The target is a DUF86 domain-containing protein from Pseudomonadota: MNRSDLERLRDAREYVKYAIQDAGGLSAKALAQARQPQHATLFDLVVIGETLNKVSAELKAAAPSLPWKAVTNLRNIIVHSYWLIDLEIVAAVIEKDLDPLLAELTKLIEFVERTGK

The starting binder is a 124-residue nanobody: QVQLVESGGGLVQAGGSLKVSCAASGRNFQLYAMAWFRQAPGKEREFVSGISPDGSTYYADSVKGRFTISRDNTKNTVSLQMDSLKPEDTAVYYCAATYTFMKIPVTSGKYDYWGQGTQVTVSS

Modelled complex:
Amino acid sequence: MNRSDLERLRDAREYVKYAIQDAGGLSAKALAQARQPQHATLFDLVVIGETLNKVSAELKAAAPSLPWKAVTNLRNIIVHSYWLIDLEIVAAVIEKDLDPLLAELTKLIEFVERTGK
Amino acid sequence: QVQLVESGGGLVQAGGSLKVSCAASGRNFQLYAMAWFRQAPGKEREFVSGISPDGSTYYADSVKGRFTISRDNTKNTVSLQMDSLKPEDTAVYYCAATYTFMKIPVTSGKYDYWGQGTQVTVSS
Repeated sequence: MNRSDLERLRDAREYVKYAIQDAGGLSAKALAQARQPQHATLFDLVVIGETLNKVSAELKAAAPSLPWKAVTNLRNIIVHSYWLIDLEIVAAVIEKDLDPLLAELTKLIEFVERTGK
Repeated sequence: QVQLVESGGGLVQAGGSLKVSCAASGRNFQLYAMAWFRQAPGKEREFVSGISPDGSTYYADSVKGRFTISRDNTKNTVSLQMDSLKPEDTAVYYCAATYTFMKIPVTSGKYDYWGQGTQVTVSS
């Protein structure tokens, strides 16, 4: 059974919240020395990227403010090339991108719930 | 971390074309938002063009239709093709990078990494 776009958006939003929590406000240096928050945060980012990648092309086109390709690219590097990921990038995503991403996902979820798309 | 080196600047007559390039060293180039800024003497550094990690492009109104930004993630380069150049395009052109996959910033203070700049001079 395929998951709906709305189910995918809700799951992605939940994992954005987990990523914020799991990182615990740690700097890149601190994250590099703290295996558990590091691994939890990386897993959360993988789930976000995988889940958003599978949202329909129609819905993605209707919400161009979301970084559909960029989150997939980050997920791909974590999954296939984890030894190459720069934890400064992970920390910057957490610091700069997750709150705006959460807000945009929430707007899109509300739009889809209201319109039945 | 990334280090950025610009090249390709020079002197060109008005109406001419020039391509500036930025070589990036460091890991994860494909995750950076990249931009070109320029600064004429006595003026503030201004946004020229940007390209997101996923290849979406952005242009200041003053250069739209004349300039084309591109990136090559396999060679870790970003380029700016500048056509129909005008004397007011004369400036030092700077390559800049930051970590973000949300909307590309258009203010210089949002960029973490900068090149040394390359001079473009357009003669009348």

The site is mostly helical. On the target, Leu74, Ile77 and Ile89 form a hydrophobic patch under the nanobody's CDR1 loop. CDR3 covers the target's Pro67, Ala70, Ala92 and Val93 and hydrogen-bonds to its Lys96 and Asp97, while CDR2 reaches its Lys69. Residues are numbered sequentially along each chain, without an antibody numbering scheme.

All the structures here are computed, so every effect on binding is a prediction rather than a measurement.

## Round 1: Y99D

The CDR3 swap Y99D is expected to hurt badly. The original tyrosine lies against the target's Glu88, Ile89 and Ala92, with its backbone hydrogen-bonded to Lys96. With aspartate, the nanobody has no reliable placement, probably because the swap removes nonpolar surface and puts a negative charge near target Glu88.

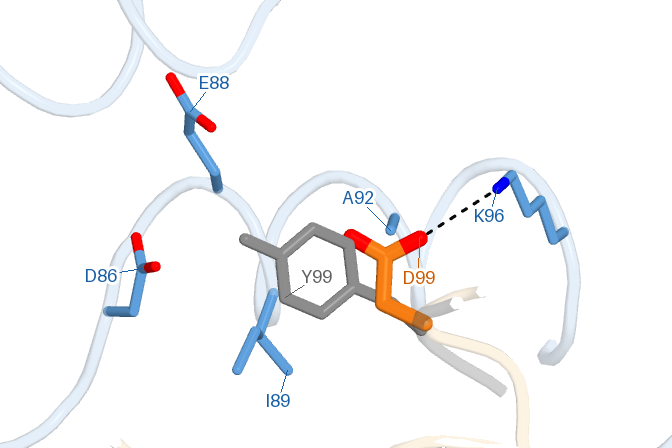
Y99D, with the old side chain in gray, the new one in orange, and target residues including Glu88, Ile89 and Ala92 in blue. The close-ups each come from a single predicted structure, whose polar contacts are dashed; the description keeps to bonds found in a majority of the models.

## Round 2: Y99V

Y99V outperforms the starting nanobody in silico and becomes the working design. Valine keeps contact with the target's Ile89 and Ala92 but leaves Glu88, and this model lacks the backbone bond to Lys96. A compact hydrophobic group seems sufficient here, though the contacts alone don't explain the gain.

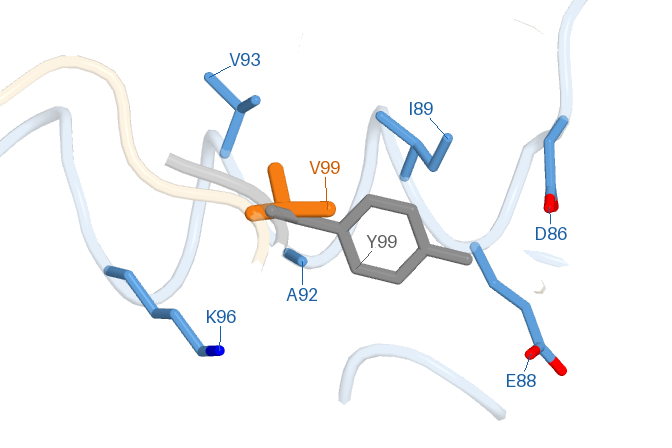
Y99V beside the target's Glu88, Ile89, Ala92 and Lys96.

## Round 3: L31R

In CDR1, L31R makes a much poorer predicted binder. Leucine rests on the target's Leu74, Ile77 and Ile89, whereas the arginine variant yields no trustworthy complex. Burying a charge on such a greasy surface is the likely problem.

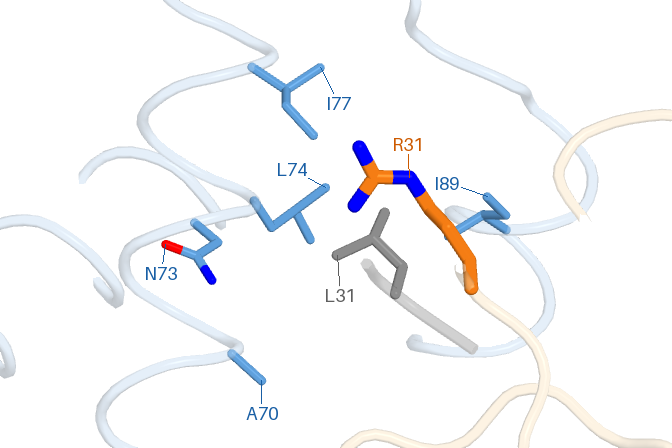
L31R at the target's Leu74, Ile77 and Ile89.

## Round 4: Q30Y

Next door, Q30Y underperforms the working design in silico. Glutamine touches the target's Ile77, and tyrosine keeps that contact while also reaching Asn73. The added contact brings no advantage, and the reason for the setback is unclear.

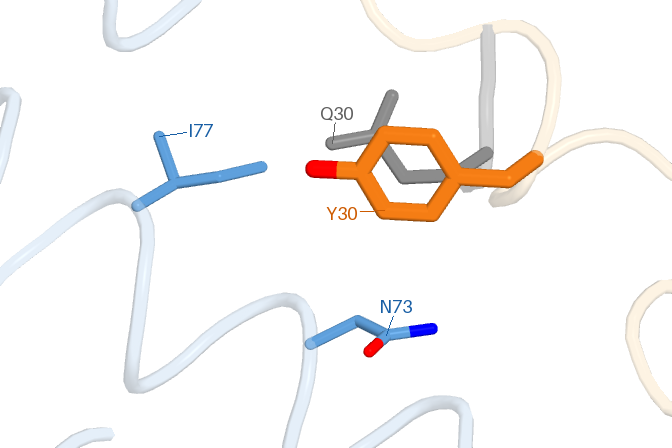
Q30Y next to the target's Asn73 and Ile77.

## Round 5: F101Y

F101Y is expected to hurt a great deal. This CDR3 phenylalanine nestles among the target's Pro67, Ala70, Val71, Leu74 and Val93, with a backbone hydrogen bond to Asp97. Tyrosine adds only a hydroxyl, yet the nanobody can no longer be placed with confidence. That polar group may be unwelcome in a close-fitting, nonpolar pocket.

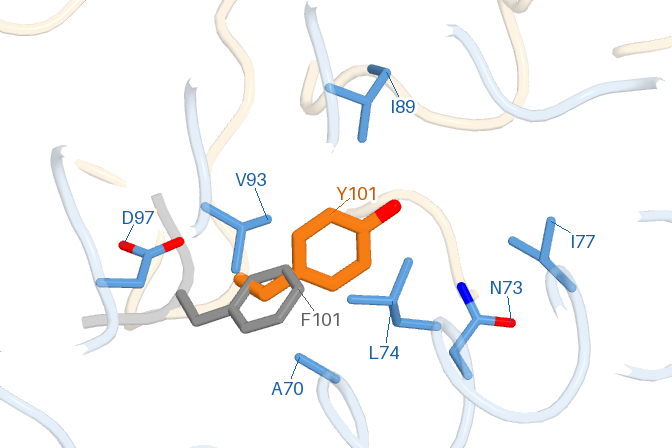
F101Y among the target's Ala70, Leu74, Val93 and Asp97.

## Round 6: D54S

The CDR2 swap D54S underperforms by a wide margin in silico. Aspartate sits against the target's Pro67, Lys69 and Ala70 and hydrogen-bonds to the Ala70 backbone, while serine leaves the binding mode uncertain. A target helix begins here, and the exposed backbone NH groups at a helix start tend to favor a negative charge, which serine cannot offer.

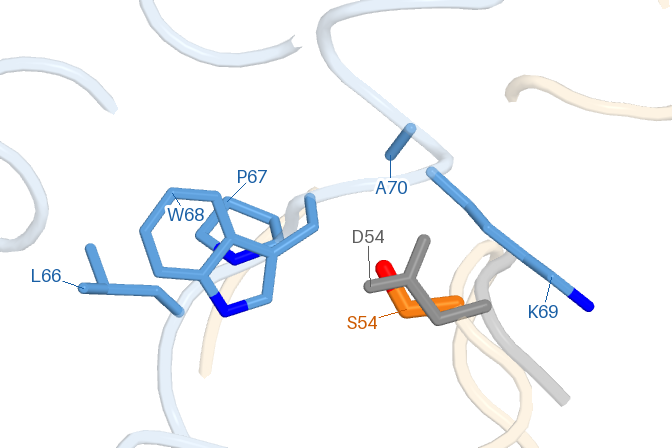
D54S near the target's Pro67, Trp68, Lys69 and Ala70.

## Round 7: L31F+Y32R+M102F

Together, L31F+Y32R+M102F give a poorer predicted binder. In CDR1, Phe31 adds the target's Asn73 to leucine's contacts, and Arg32 trades tyrosine's packing on target Ile89 for a salt bridge to Asp86. In CDR3, Phe102 stays on the target's Pro67, Asp97, Pro100 and Leu101 but loses Glu104.

The binder's Asp54 also loses its hold on target Pro67 and the Ala70 backbone. This round alone cannot say which swap is responsible, and the set is dropped.

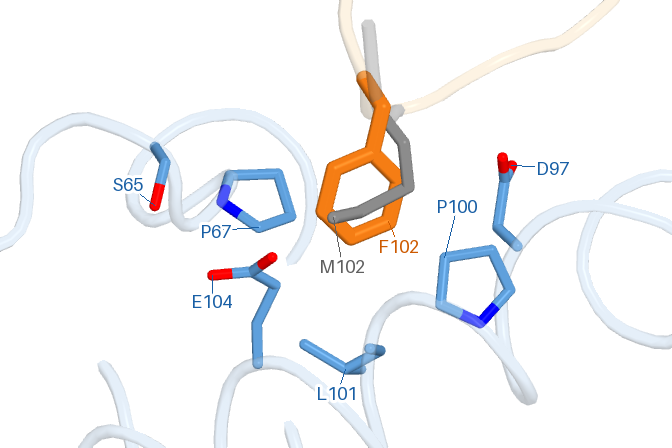
M102F with the target's Pro67, Asp97, Pro100, Leu101 and Glu104.

## Round 8: D54R

D54R is expected to hurt severely. Aspartate's fit against the target's Pro67, Lys69 and Ala70 gives way to a complex too uncertain to interpret. A long, positive side chain is plausibly a mismatch for both the helix start and the nearby lysine.

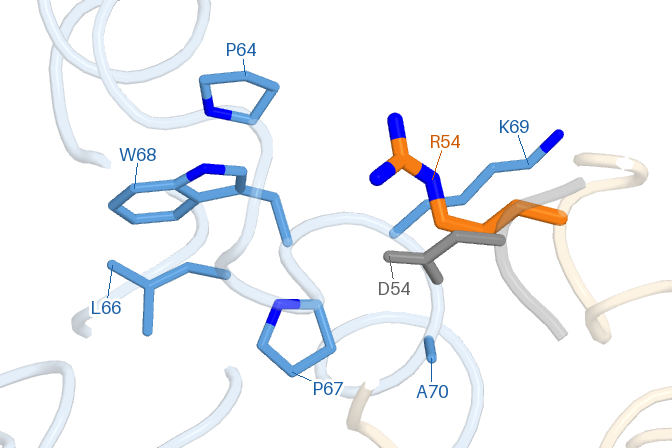
D54R beside the target's Pro67, Lys69 and Ala70.

## Round 9: T98K

With T98K in CDR3, the nanobody is a far poorer predicted binder. Threonine hydrogen-bonds to the target's Lys96, and no dependable arrangement emerges once it is replaced. Repulsion between the two lysines is a reasonable explanation.

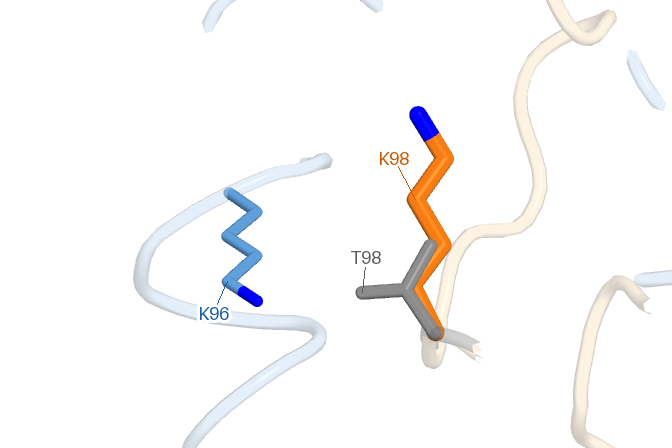
T98K and the target's Lys96.

## Round 10: L31F

On its own, L31F is expected to help, and it joins the working design. Phenylalanine keeps leucine's contacts with the target's Leu74, Ile77 and Ile89 and extends to Asn73, suggesting that the ring covers this patch more fully. Elsewhere, the binder's Tyr113 gains a hydrogen bond to target Glu88. The setback in round 7 therefore probably involves Y32R, M102F or both.

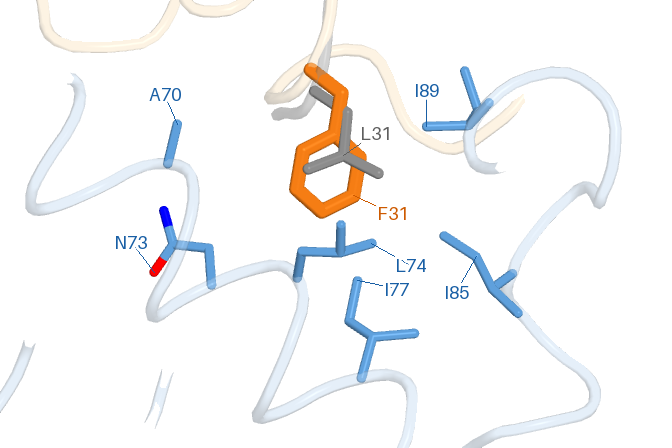
L31F against the target's Asn73, Leu74, Ile77 and Ile89.

## Round 11: T100S

T100S gives a better predicted binder and is carried forward. This CDR3 threonine hydrogen-bonds to the target's Asp97, while serine only grazes it. The bond is apparently dispensable, but the contacts don't reveal why serine is preferred.

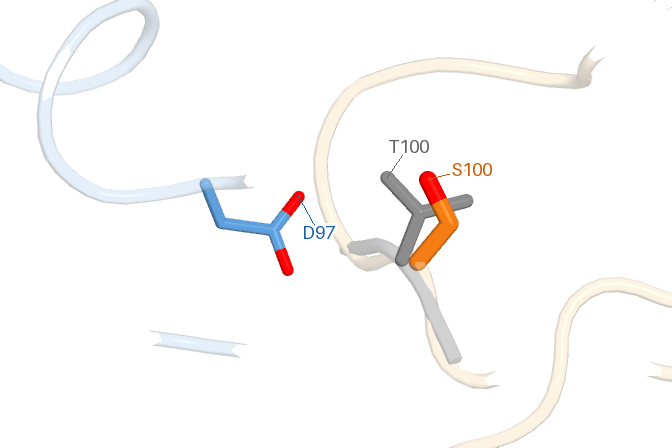
T100S next to the target's Asp97.

## Round 12: V99L

V99L sharply underperforms in silico. Valine touches the target's Ile89 and Ala92 and, in the current model, makes the backbone bond to Lys96. Leucine keeps Ala92 and picks up Glu88, but loses Ile89 and that bond.

The binder's Arg27 and Asn28 also lose contacts with target Leu84, and new polar links from other residues to the target's Lys96 and Asp97 don't compensate. Since the larger tyrosine is tolerated at this position, leucine's shape is a likelier cause than its size.

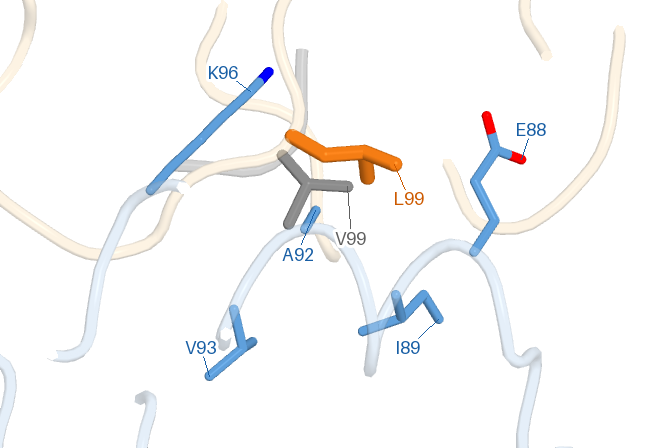
V99L near the target's Glu88, Ile89, Ala92 and Lys96.

## Round 13: F101A

F101A produces a much poorer predicted binder. The ring occupies the pocket lined by the target's Pro67, Ala70, Val71, Leu74 and Val93, and without it there is no convincing bound structure. Alanine's methyl group presumably leaves too much of that space empty.

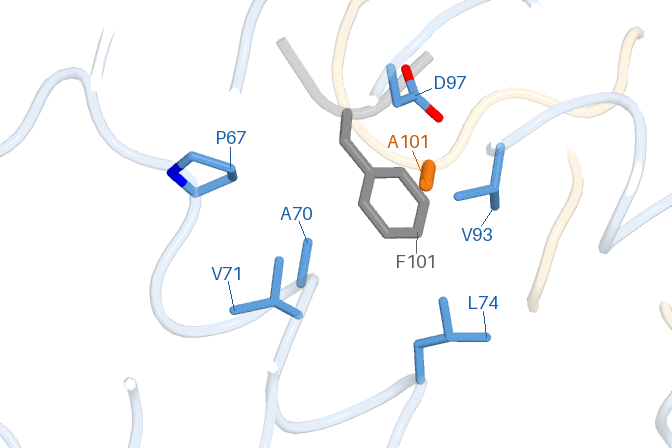
F101A among the target's Pro67, Ala70, Val71, Leu74 and Val93.

## Round 14: S56L+V99Y+F101L

The combination S56L+V99Y+F101L outperforms the working design in silico, and all three swaps are kept. In CDR2, Leu56 brushes the target's Pro64 and Ser65, little more than serine does. The restored Tyr99 keeps valine's contacts, adds packing against the target's Asp86 and Glu88, and hydrogen-bonds to Asp86.

The binder's Leu101 gives up target Val71 and Leu74 but holds Pro67, Ala70, Val93 and Asp97. Nearby, the binder's Met102 gains target Leu66 while losing its packing on Asp97, and the binder's Lys103 reaches target Pro100. No single swap can take the credit. Valine beat tyrosine in round 2, so the preference at position 99 may depend on the surrounding residues.

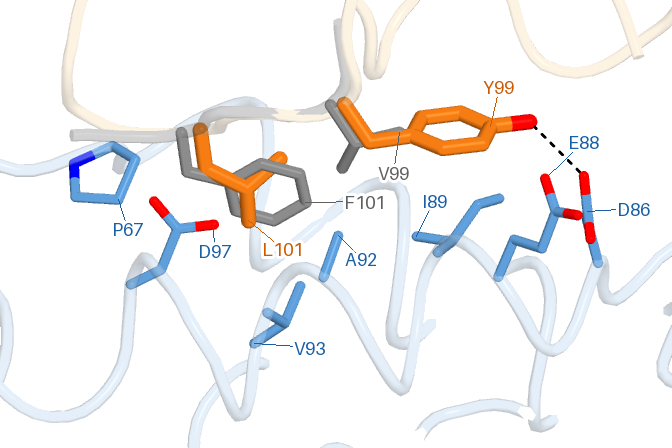
F101L and V99Y with the target's Pro67, Asp86, Glu88, Ile89, Val93 and Asp97.

## Round 15: D54N

D54N is expected to hurt substantially. In the working design, aspartate hydrogen-bonds to the backbone of the target's Trp68, Lys69 and Ala70. Asparagine still touches target Pro67 but bonds to the Leu66 backbone instead. The two side chains are close in size, so this result, alongside serine and arginine, points to negative charge as the feature this helix start favors.

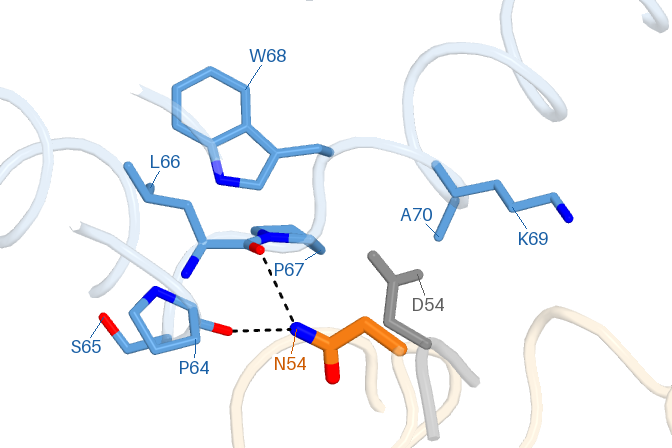
D54N along the target's Leu66, Pro67, Trp68, Lys69 and Ala70.

## Round 16: F31L

The reversal F31L underperforms in silico, so phenylalanine stays. Leucine still covers the target's Leu74, Ile77 and Ile89 but loses Asn73, which the binder's Gln30 now touches. This agrees with round 10 and suggests that the ring's advantage survives the intervening swaps.

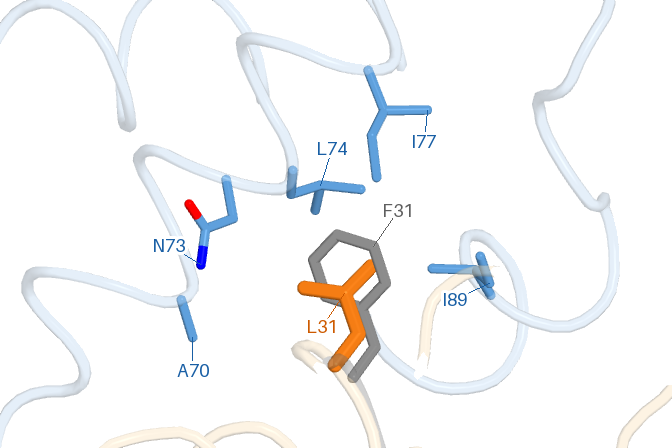
F31L at the target's Asn73, Leu74, Ile77 and Ile89.

## The resulting design

The best design comes from round 14 and is a far better predicted binder than the start, with a confidently modeled interface. It carries L31F+S56L+T100S+F101L, and position 99 has returned to its original tyrosine.

Its sequence is: QVQLVESGGGLVQAGGSLKVSCAASGRNFQFYAMAWFRQAPGKEREFVSGISPDGLTYYADSVKGRFTISRDNTKNTVSLQMDSLKPEDTAVYYCAATYSLMKIPVTSGKYDYWGQGTQVTVSS

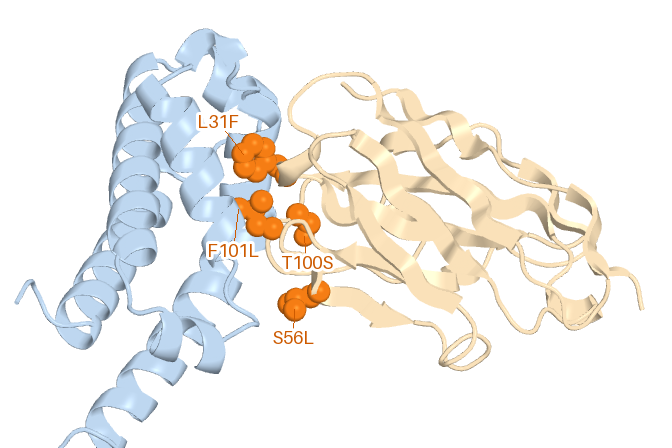
The whole final complex, with the target in pale blue, the binder in pale orange, and side chains that differ from the start as orange spheres.

## What this target wants

The predictions favor hydrophobic anchors at binder positions 31 and 101. At 31, phenylalanine suits the target's Leu74, Ile77 and Ile89 better than leucine does, and arginine is strongly disfavored. At 101, the pocket takes phenylalanine, or leucine in the combination tried, while alanine and tyrosine fare badly. Binder position 99 appears to need contact with target Ile89 and Ala92, which both valine and tyrosine supply; aspartate and leucine are the ones to avoid.

Among polar contacts, the models favor the binder's Asp54 at the start of the target helix, where even asparagine is a poor substitute, and its Thr98 over lysine opposite target Lys96. They also prefer serine to threonine at binder position 100 and glutamine to tyrosine at 30. The evidence for the binder's Tyr32, Leu56 and Met102 comes only from combined swaps. Overall, the predictions favor covering the nonpolar patches with well-fitting hydrophobic side chains, keeping a carboxylate at the helix start, and avoiding like charges across the interface.